User: What surface does this nanobody cover on its target, a response regulator?

Target: MTGDDIFKGKKILVVDDERDVLETLEELLDEFDIETASTFESAIELMESKAYDAAILDIMGVKGFDLLEIAAEKKIPVLMLTAHGLNPDNLVGSIKLGAKSYIPKEKMSEIDIYLKEVLIAQEKGIEKPGNWFARLGSFFDNRFGEGWKNKDKRFWEEFDRTFEVSKDELEKIM

Starting nanobody: EVQLVESGGGLVQAGGSLRLSCVASGITISYEPMAWYRQPPGNERDWVATIGRFKILYADSVKGRFTVSRDNAKNTLYLQMNSLEPEDTATYYCWDYNGNIWGQGTLVTVSS

In silico complex, binder last:
Amino acid sequence: MTGDDIFKGKKILVVDDERDVLETLEELLDEFDIETASTFESAIELMESKAYDAAILDIMGVKGFDLLEIAAEKKIPVLMLTAHGLNPDNLVGSIKLGAKSYIPKEKMSEIDIYLKEVLIAQEKGIEKPGNWFARLGSFFDNRFGEGWKNKDKRFWEEFDRTFEVSKDELEKIM
Amino acid sequence: EVQLVESGGGLVQAGGSLRLSCVASGITISYEPMAWYRQPPGNERDWVATIGRFKILYADSVKGRFTVSRDNAKNTLYLQMNSLEPEDTATYYCWDYNGNIWGQGTLVTVSS
């Protein structure tokens, strides 16, 4: 069985209030069964009536942290994908509420890489797909400023410890 | 205009209790994920607790001593702090996840 076989038939919910973002994600993720929602209310209706293998959520305009909690309660792995919600507080908050990754919209063209890592980790029972944070390290340093992790030093010390364990597990499988 | 205003801080003896309040205006916090943070003097801020739609999470250092709750009718978040220790001395802040809104803080000083 190849790694690509675990992606067949996967159903992905995408929530963003910007129509052009939804259309772009449908094109970028055309190998998946994509359903879209543009409001908090329609996203809730979909999650209540259907099963999803993953969700991609914006923060702003759709109450993204409420959606994250609902998806996490339903055991749906979540990737946050955001521009206006892109800051260190929201990054830390996303992780604490159970997001599997937190992706800037500037990196949207690579979203399939991040989504596939989350799906592989979910399939193999790996709790944290750690590779996303390593890939985005220089972007966050540039965007948030050098030393940005110092505001939440204790959190990042614990995160870095668990990140290395999850990364090693994922690399053994991939 | 959205605001979070903390109150209830003060000086308390070790072993004592305080209840902090965070009153929200300009938003309804009934189901909002909200958090308490604290910043000890001369140190980085620390996460204390999160209250979400389905669960409440606590930092290990405060589990069993602190309780988060909210009163939806008063649009107010609470932090009940029991069995206070000198290391609980800090400025306490509330935070709204969706809005990324912080309060101005309320100072708690625990004397030995």

Reply: It covers a mostly helical surface, where the target's hydrophobic Phe65, Ile70 and Leu97 lie among acidic Asp66, Glu69, Glu73 and Asp89. Numbering is sequential along each chain, not by an antibody scheme. All structures and outcomes here come from computation, not experiment. Each trial modifies the incumbent, the best design so far. Edited residues are the binder's, and those they touch are the target's.

User: What does p.Asn100Asp do?

Reply: Asn100 in CDR3 grazes Asn87, Asp89 and Asn90. With the edit, predicted affinity is lower. The aspartate hydrogen-bonds to Asn87 but sits near Asp89, which loses its hydrogen bond to binder Trp102. Charge repulsion probably outweighs the new bond.

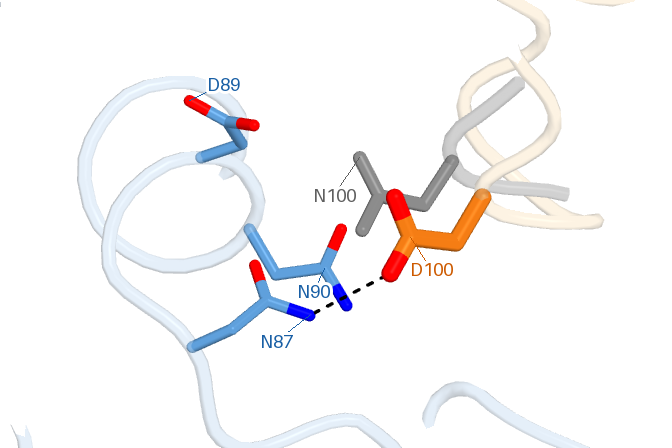
The p.Asn100Asp edit, old side chain gray and new orange, with target Asn87, Asp89 and Asn90 in blue. The close-ups each come from a single predicted structure, whose polar contacts are dashed; the description keeps to bonds found in a majority of the models.

User: And p.Pro33Val?

Reply: Pro33 in CDR1 rests against Phe65. The modelled interaction gets weaker. Valine adds packing with Asp66 and Leu97 and a backbone hydrogen bond to Asp66, but binder Arg53 loses its salt bridge to that aspartate, which may cost more.

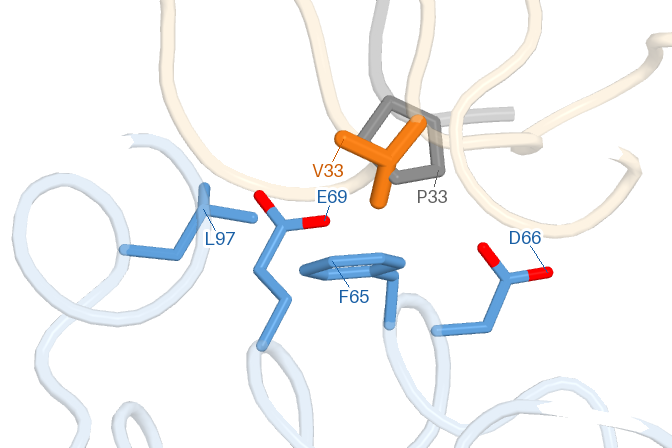
The p.Pro33Val edit with target Phe65, Asp66, Glu69 and Leu97.

User: What about p.Gly52His, p.Phe54Arg and p.Asn100His together?

Reply: In CDR2, Gly52 brushes Glu69, while Phe54 lies against Glu69, Ile70 and Glu73. Asn100 has only its light contacts. Predicted affinity is far lower. No reliable pose emerges, so the blame cannot be divided.

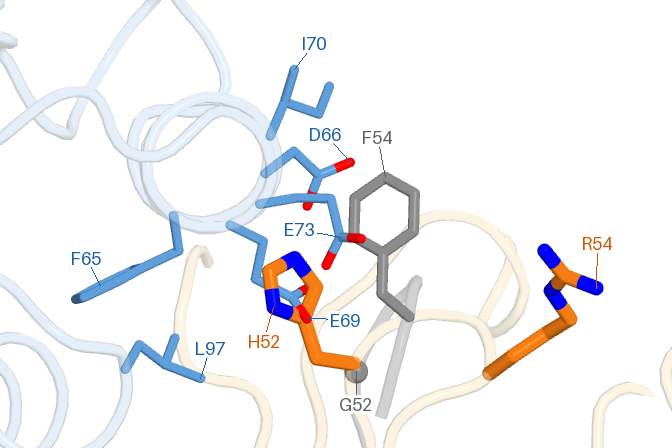
The p.Phe54Arg and p.Gly52His edits, overlaid on the earlier pose, with target Glu69, Ile70 and Glu73.

User: How do p.Pro33Lys, p.Thr50Ile and p.Asn98Glu fare?

Reply: Pro33 meets Phe65, and CDR2's Thr50 skims Leu97. Asn98 in CDR3 touches Lys63 and Phe65, hydrogen-bonding to the Phe65 backbone and to Asp66. The trio is predicted to impair binding severely. Its placement is uncertain, though glutamate near Asp66 is one plausible liability.

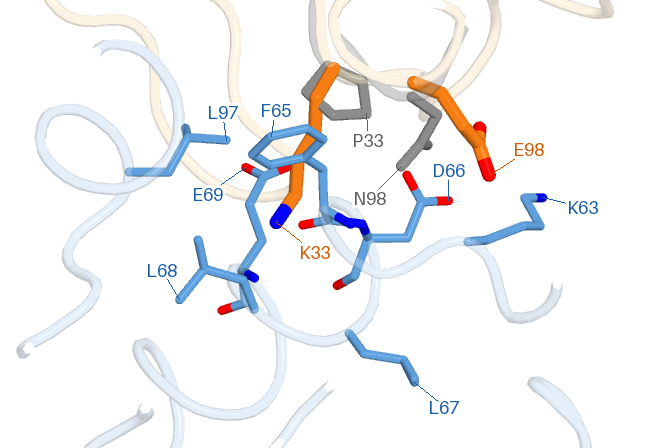
The p.Asn98Glu and p.Pro33Lys edits, overlaid on the earlier pose, with target Lys63, Phe65 and Asp66.

User: What happens with p.Phe54Asn?

Reply: The Phe54 ring covers Glu69, Ile70 and Glu73. The modelled interaction gets much weaker, leaving no dependable pose. A small polar amide probably cannot replace the ring's broad contact with this helix.

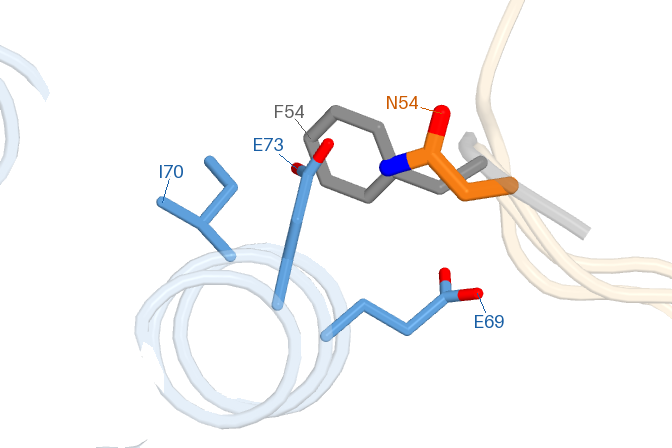
The p.Phe54Asn edit with target Glu69, Ile70 and Glu73.

User: And p.Tyr31Ile, p.Leu57Gly and p.Tyr97Arg?

Reply: Tyr31 in CDR1 grazes Asp66, Leu57 in CDR2 grazes Lys96, and Tyr97 in CDR3 sits against Phe65, Gly93 and Leu97. Predicted affinity is much lower, and the geometry is unresolved. Putting arginine's charge on that nonpolar patch may contribute.

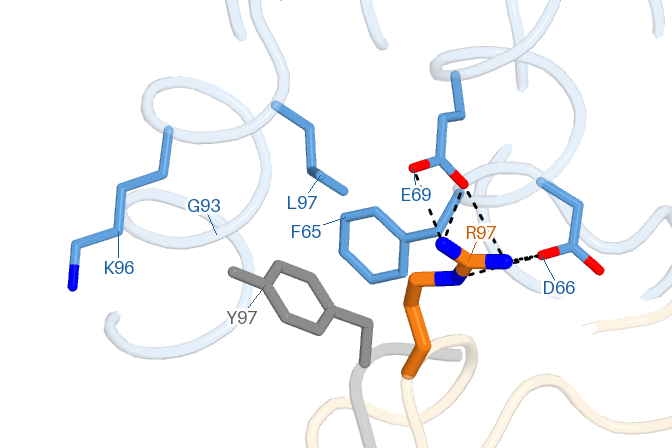
The p.Tyr97Arg edit with target Phe65, Gly93 and Leu97.

User: What does p.Asn98Asp do?

Reply: Asn98 hydrogen-bonds to Asp66 and the Phe65 backbone. This edit is predicted to impair binding greatly, with no trustworthy pose. Aspartate has nearly the same shape, so the likely trouble is exchanging a hydrogen-bond donor for a negative charge beside Asp66.

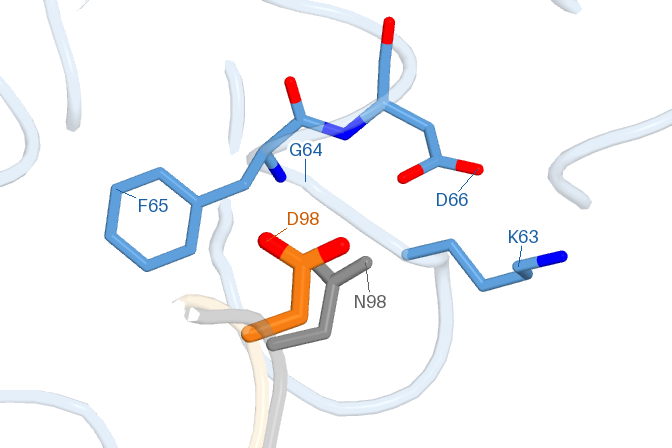
The p.Asn98Asp edit, overlaid on the earlier pose, with target Lys63, Gly64, Phe65 and Asp66.

User: What about p.Tyr31Gly, p.Pro33Val and p.Asn100Gln?

Reply: Tyr31 brushes Asp66, Pro33 meets Phe65, and Asn100 skims Asn87, Asp89 and Asn90. The modelled interaction gets stronger, and all three edits enter the incumbent.

Gly31 still hardly touches Asp66. Val33 contacts Phe65 and Leu97 and makes a backbone hydrogen bond to Asp66. The longer Gln100 reaches Met60 and hydrogen-bonds to Asn87 and Asn90, although binder Arg45 and Arg53 lose their salt bridges. Since valine alone fares worse, the gain presumably needs at least one of its companions.

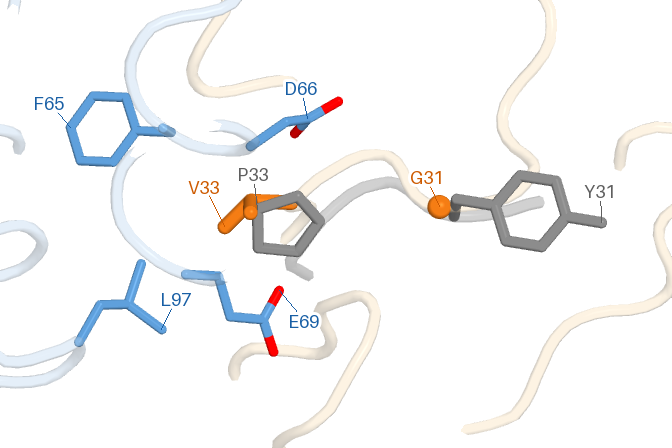
The p.Pro33Val and p.Tyr31Gly edits with target Phe65, Asp66 and Leu97.

User: How does p.Tyr97Val fare?

Reply: In this incumbent, Tyr97 lies against Phe65 and Gly93. Predicted affinity is far lower with valine. It retains only the Phe65 contact, apparently being too short to span the patch.

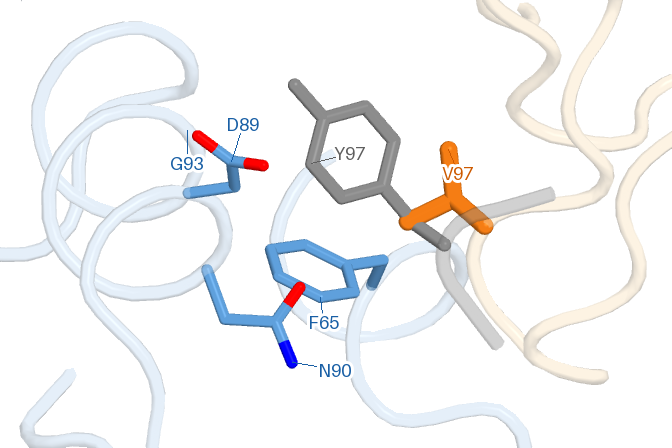
The p.Tyr97Val edit with target Phe65 and Gly93.

User: And p.Val33Leu, p.Phe54Asn and p.Trp95Asn?

Reply: Val33 touches Phe65, Asp66 and Leu97, Phe54 covers Glu69, Ile70 and Glu73, and CDR3's Trp95 grazes Asn90. The modelled interaction gets far weaker, without a credible pose. Losing Phe54 may be enough, given its earlier effect alone.

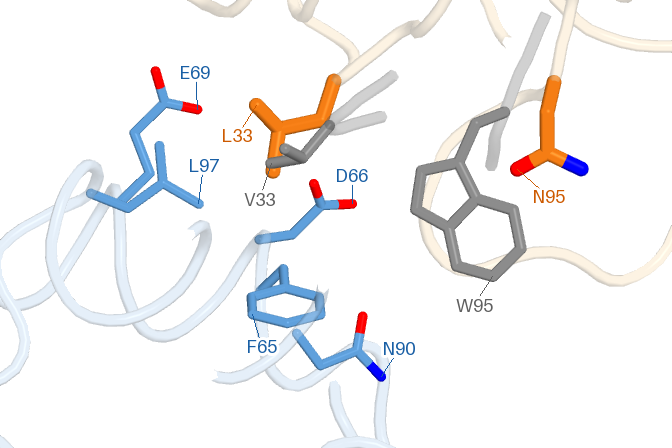
The p.Val33Leu and p.Trp95Asn edits with target Phe65, Asn90 and Leu97.

User: What happens with p.Gly31Asp, p.Val33Asn and p.Tyr97Phe?

Reply: Gly31 brushes Asp66, while Val33 and Tyr97 share Phe65 and reach Leu97 and Gly93, respectively. The combination is predicted to impair binding sharply. No pose is convincing, so an acid near Asp66, a polar residue on Phe65 and the missing hydroxyl all remain suspects.

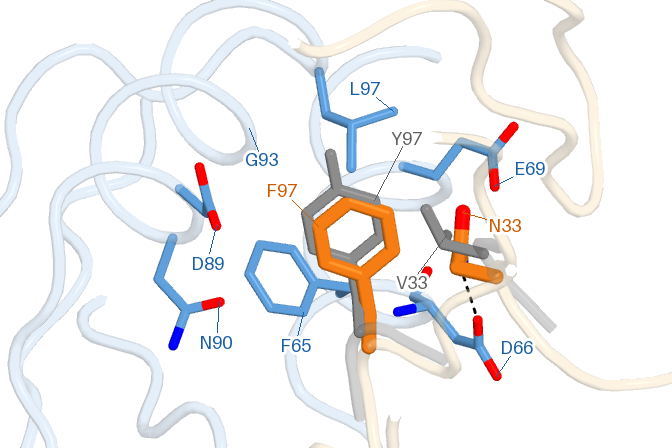
The p.Val33Asn and p.Tyr97Phe edits with target Phe65, Gly93 and Leu97.

User: What does p.Glu32Ser do?

Reply: Glu32 in CDR1 sits close to the similarly charged Asp66. Predicted affinity is much higher with serine, making this the new incumbent. Ser32 hydrogen-bonds to Asp66, and binder Asn98 gains a bond to that residue's backbone. The edit probably turns repulsion into a favorable polar contact.

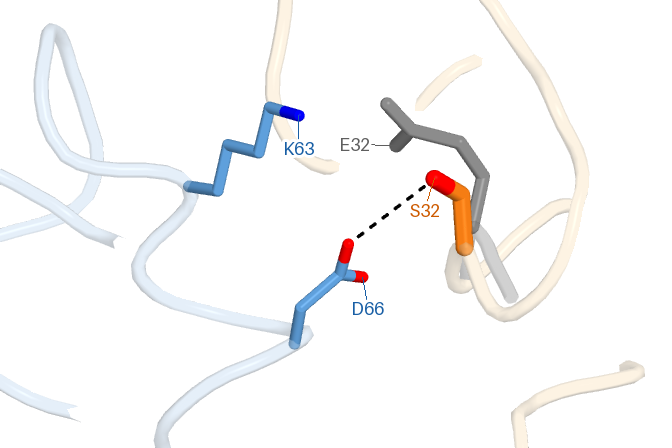
The p.Glu32Ser edit with target Lys63 and Asp66.

User: What about p.Arg53Tyr, p.Phe54Tyr and p.Asn98Tyr?

Reply: CDR2's Arg53 and Phe54 both touch Ile70 and make backbone hydrogen bonds to Glu69. Asn98 bonds to Asp66 and the backbone from Gly64 through Asp66. The modelled interaction gets much weaker, and no pose is reliable. A bulky ring may disrupt the Asn98 network, but that edit is not isolated.

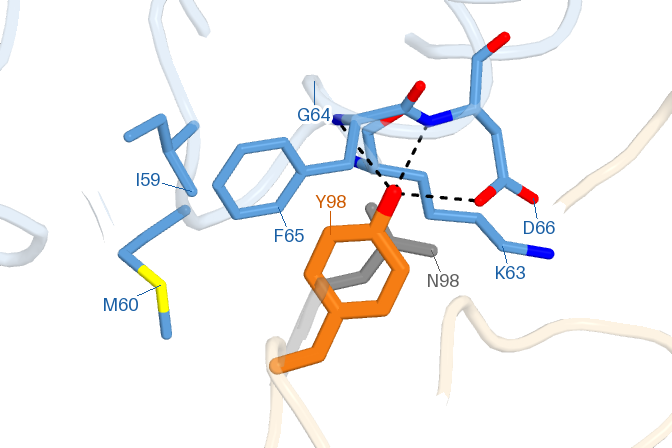
The p.Asn98Tyr edit with target Lys63, Gly64, Phe65 and Asp66.

User: And p.Lys55Phe?

Reply: Lys55 in CDR2 makes a backbone hydrogen bond to Glu69. The edit is predicted to impair binding. Phenylalanine keeps that bond and adds packing against Glu69 and Leu97, so the contacts do not explain the decline. Losing a positive charge near an acidic helix might.

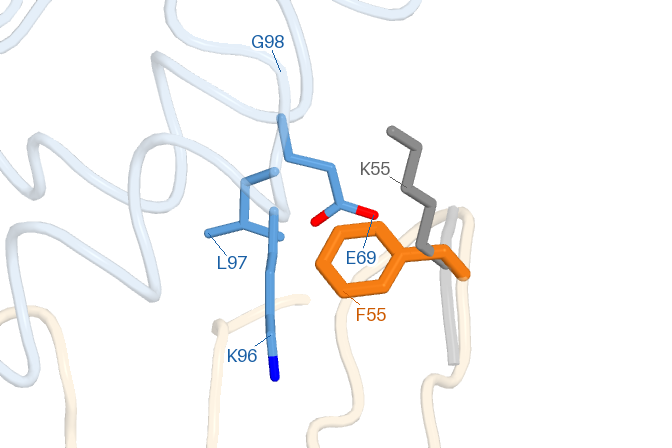
The p.Lys55Phe edit with target Glu69 and Leu97.

User: How do p.Val33Trp, p.Tyr97Arg and p.Gly99Leu fare?

Reply: Val33 and Tyr97 both rest on Phe65, and Gly99 in CDR3 skims Met60. Predicted affinity is far lower, with no settled placement. Crowding and charge around Phe65 are possible causes.

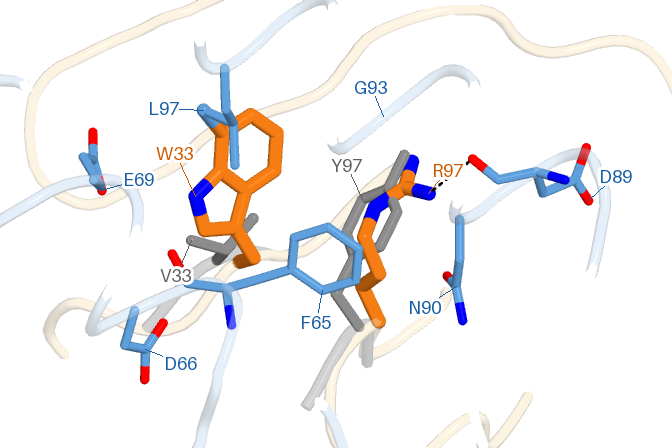
The p.Val33Trp and p.Tyr97Arg edits with target Phe65, Gly93 and Leu97.

User: What happens with p.Gln100His?

Reply: Gln100 touches Met60 and hydrogen-bonds to Asn87 and Asn90. The modelled interaction gets much weaker. Histidine keeps Met60 and Asn90 and reaches Gly85, but the Asn87 bond disappears, as does binder Asn98's bond to the Asp66 backbone. The rigid ring probably cannot reproduce glutamine's bonding geometry.

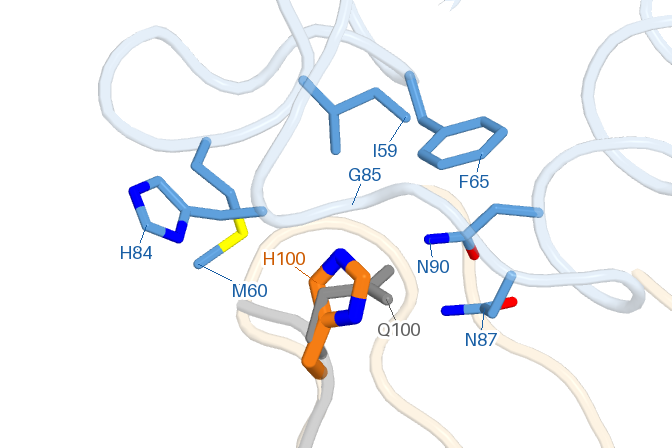
The p.Gln100His edit with target Met60, Gly85, Asn87 and Asn90.

User: And p.Gly99Lys?

Reply: Gly99 only brushes Met60. Predicted affinity is essentially unchanged, and the incumbent stays. Lysine makes the same marginal contact, suggesting that its side chain contributes little.

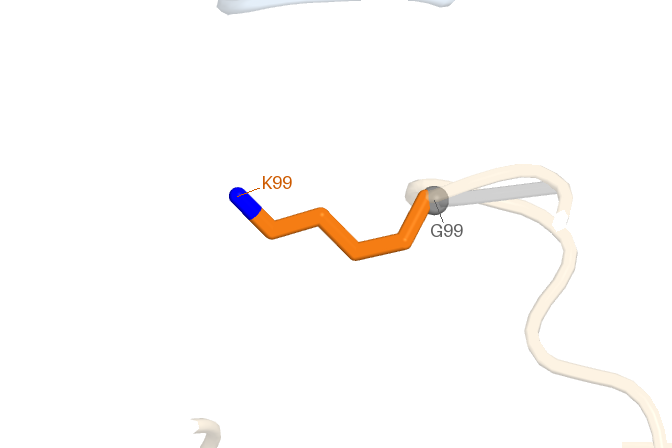
The p.Gly99Lys edit, with no target residue close enough to draw.

User: Which design is best overall, and what does this target want?

Reply: The best carries p.Tyr31Gly, p.Glu32Ser, p.Pro33Val and p.Asn100Gln, and its predicted affinity is far higher than the starting design's.

Final nanobody: EVQLVESGGGLVQAGGSLRLSCVASGITISGSVMAWYRQPPGNERDWVATIGRFKILYADSVKGRFTVSRDNAKNTLYLQMNSLEPEDTATYYCWDYNGQIWGQGTLVTVSS

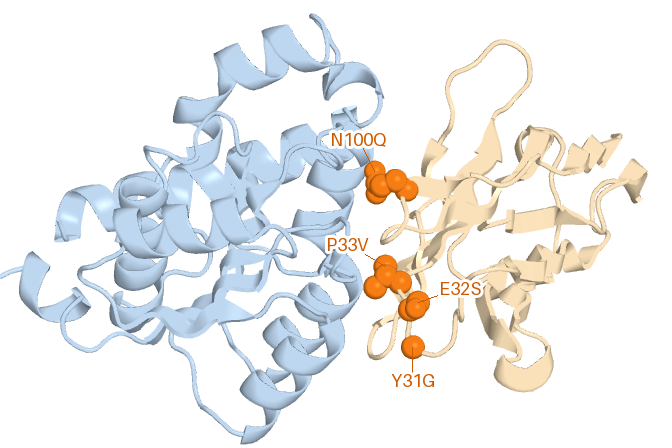
The final complex, target pale blue and binder pale orange, with side chains that differ from the start as orange spheres.

The predictions favor neutral hydrogen-bonding side chains at the polar sites: binder Ser32 and Asn98 around target Asp66, and binder Gln100 reaching target Asn87 and Asn90. They also favor aromatic packing, with binder Phe54 over target Glu69, Ile70 and Glu73, and binder Tyr97 across target Phe65 and Gly93. Binder Val33 adds compact nonpolar contact, but is favored only alongside Gly31 and Gln100.

They disfavor acids at binder positions 32, 98 and 100, which face target aspartates, as well as small replacements for the rings at 54 and 97 and histidine at 100. Extra packing alone, as with phenylalanine at 55, does not ensure higher predicted affinity.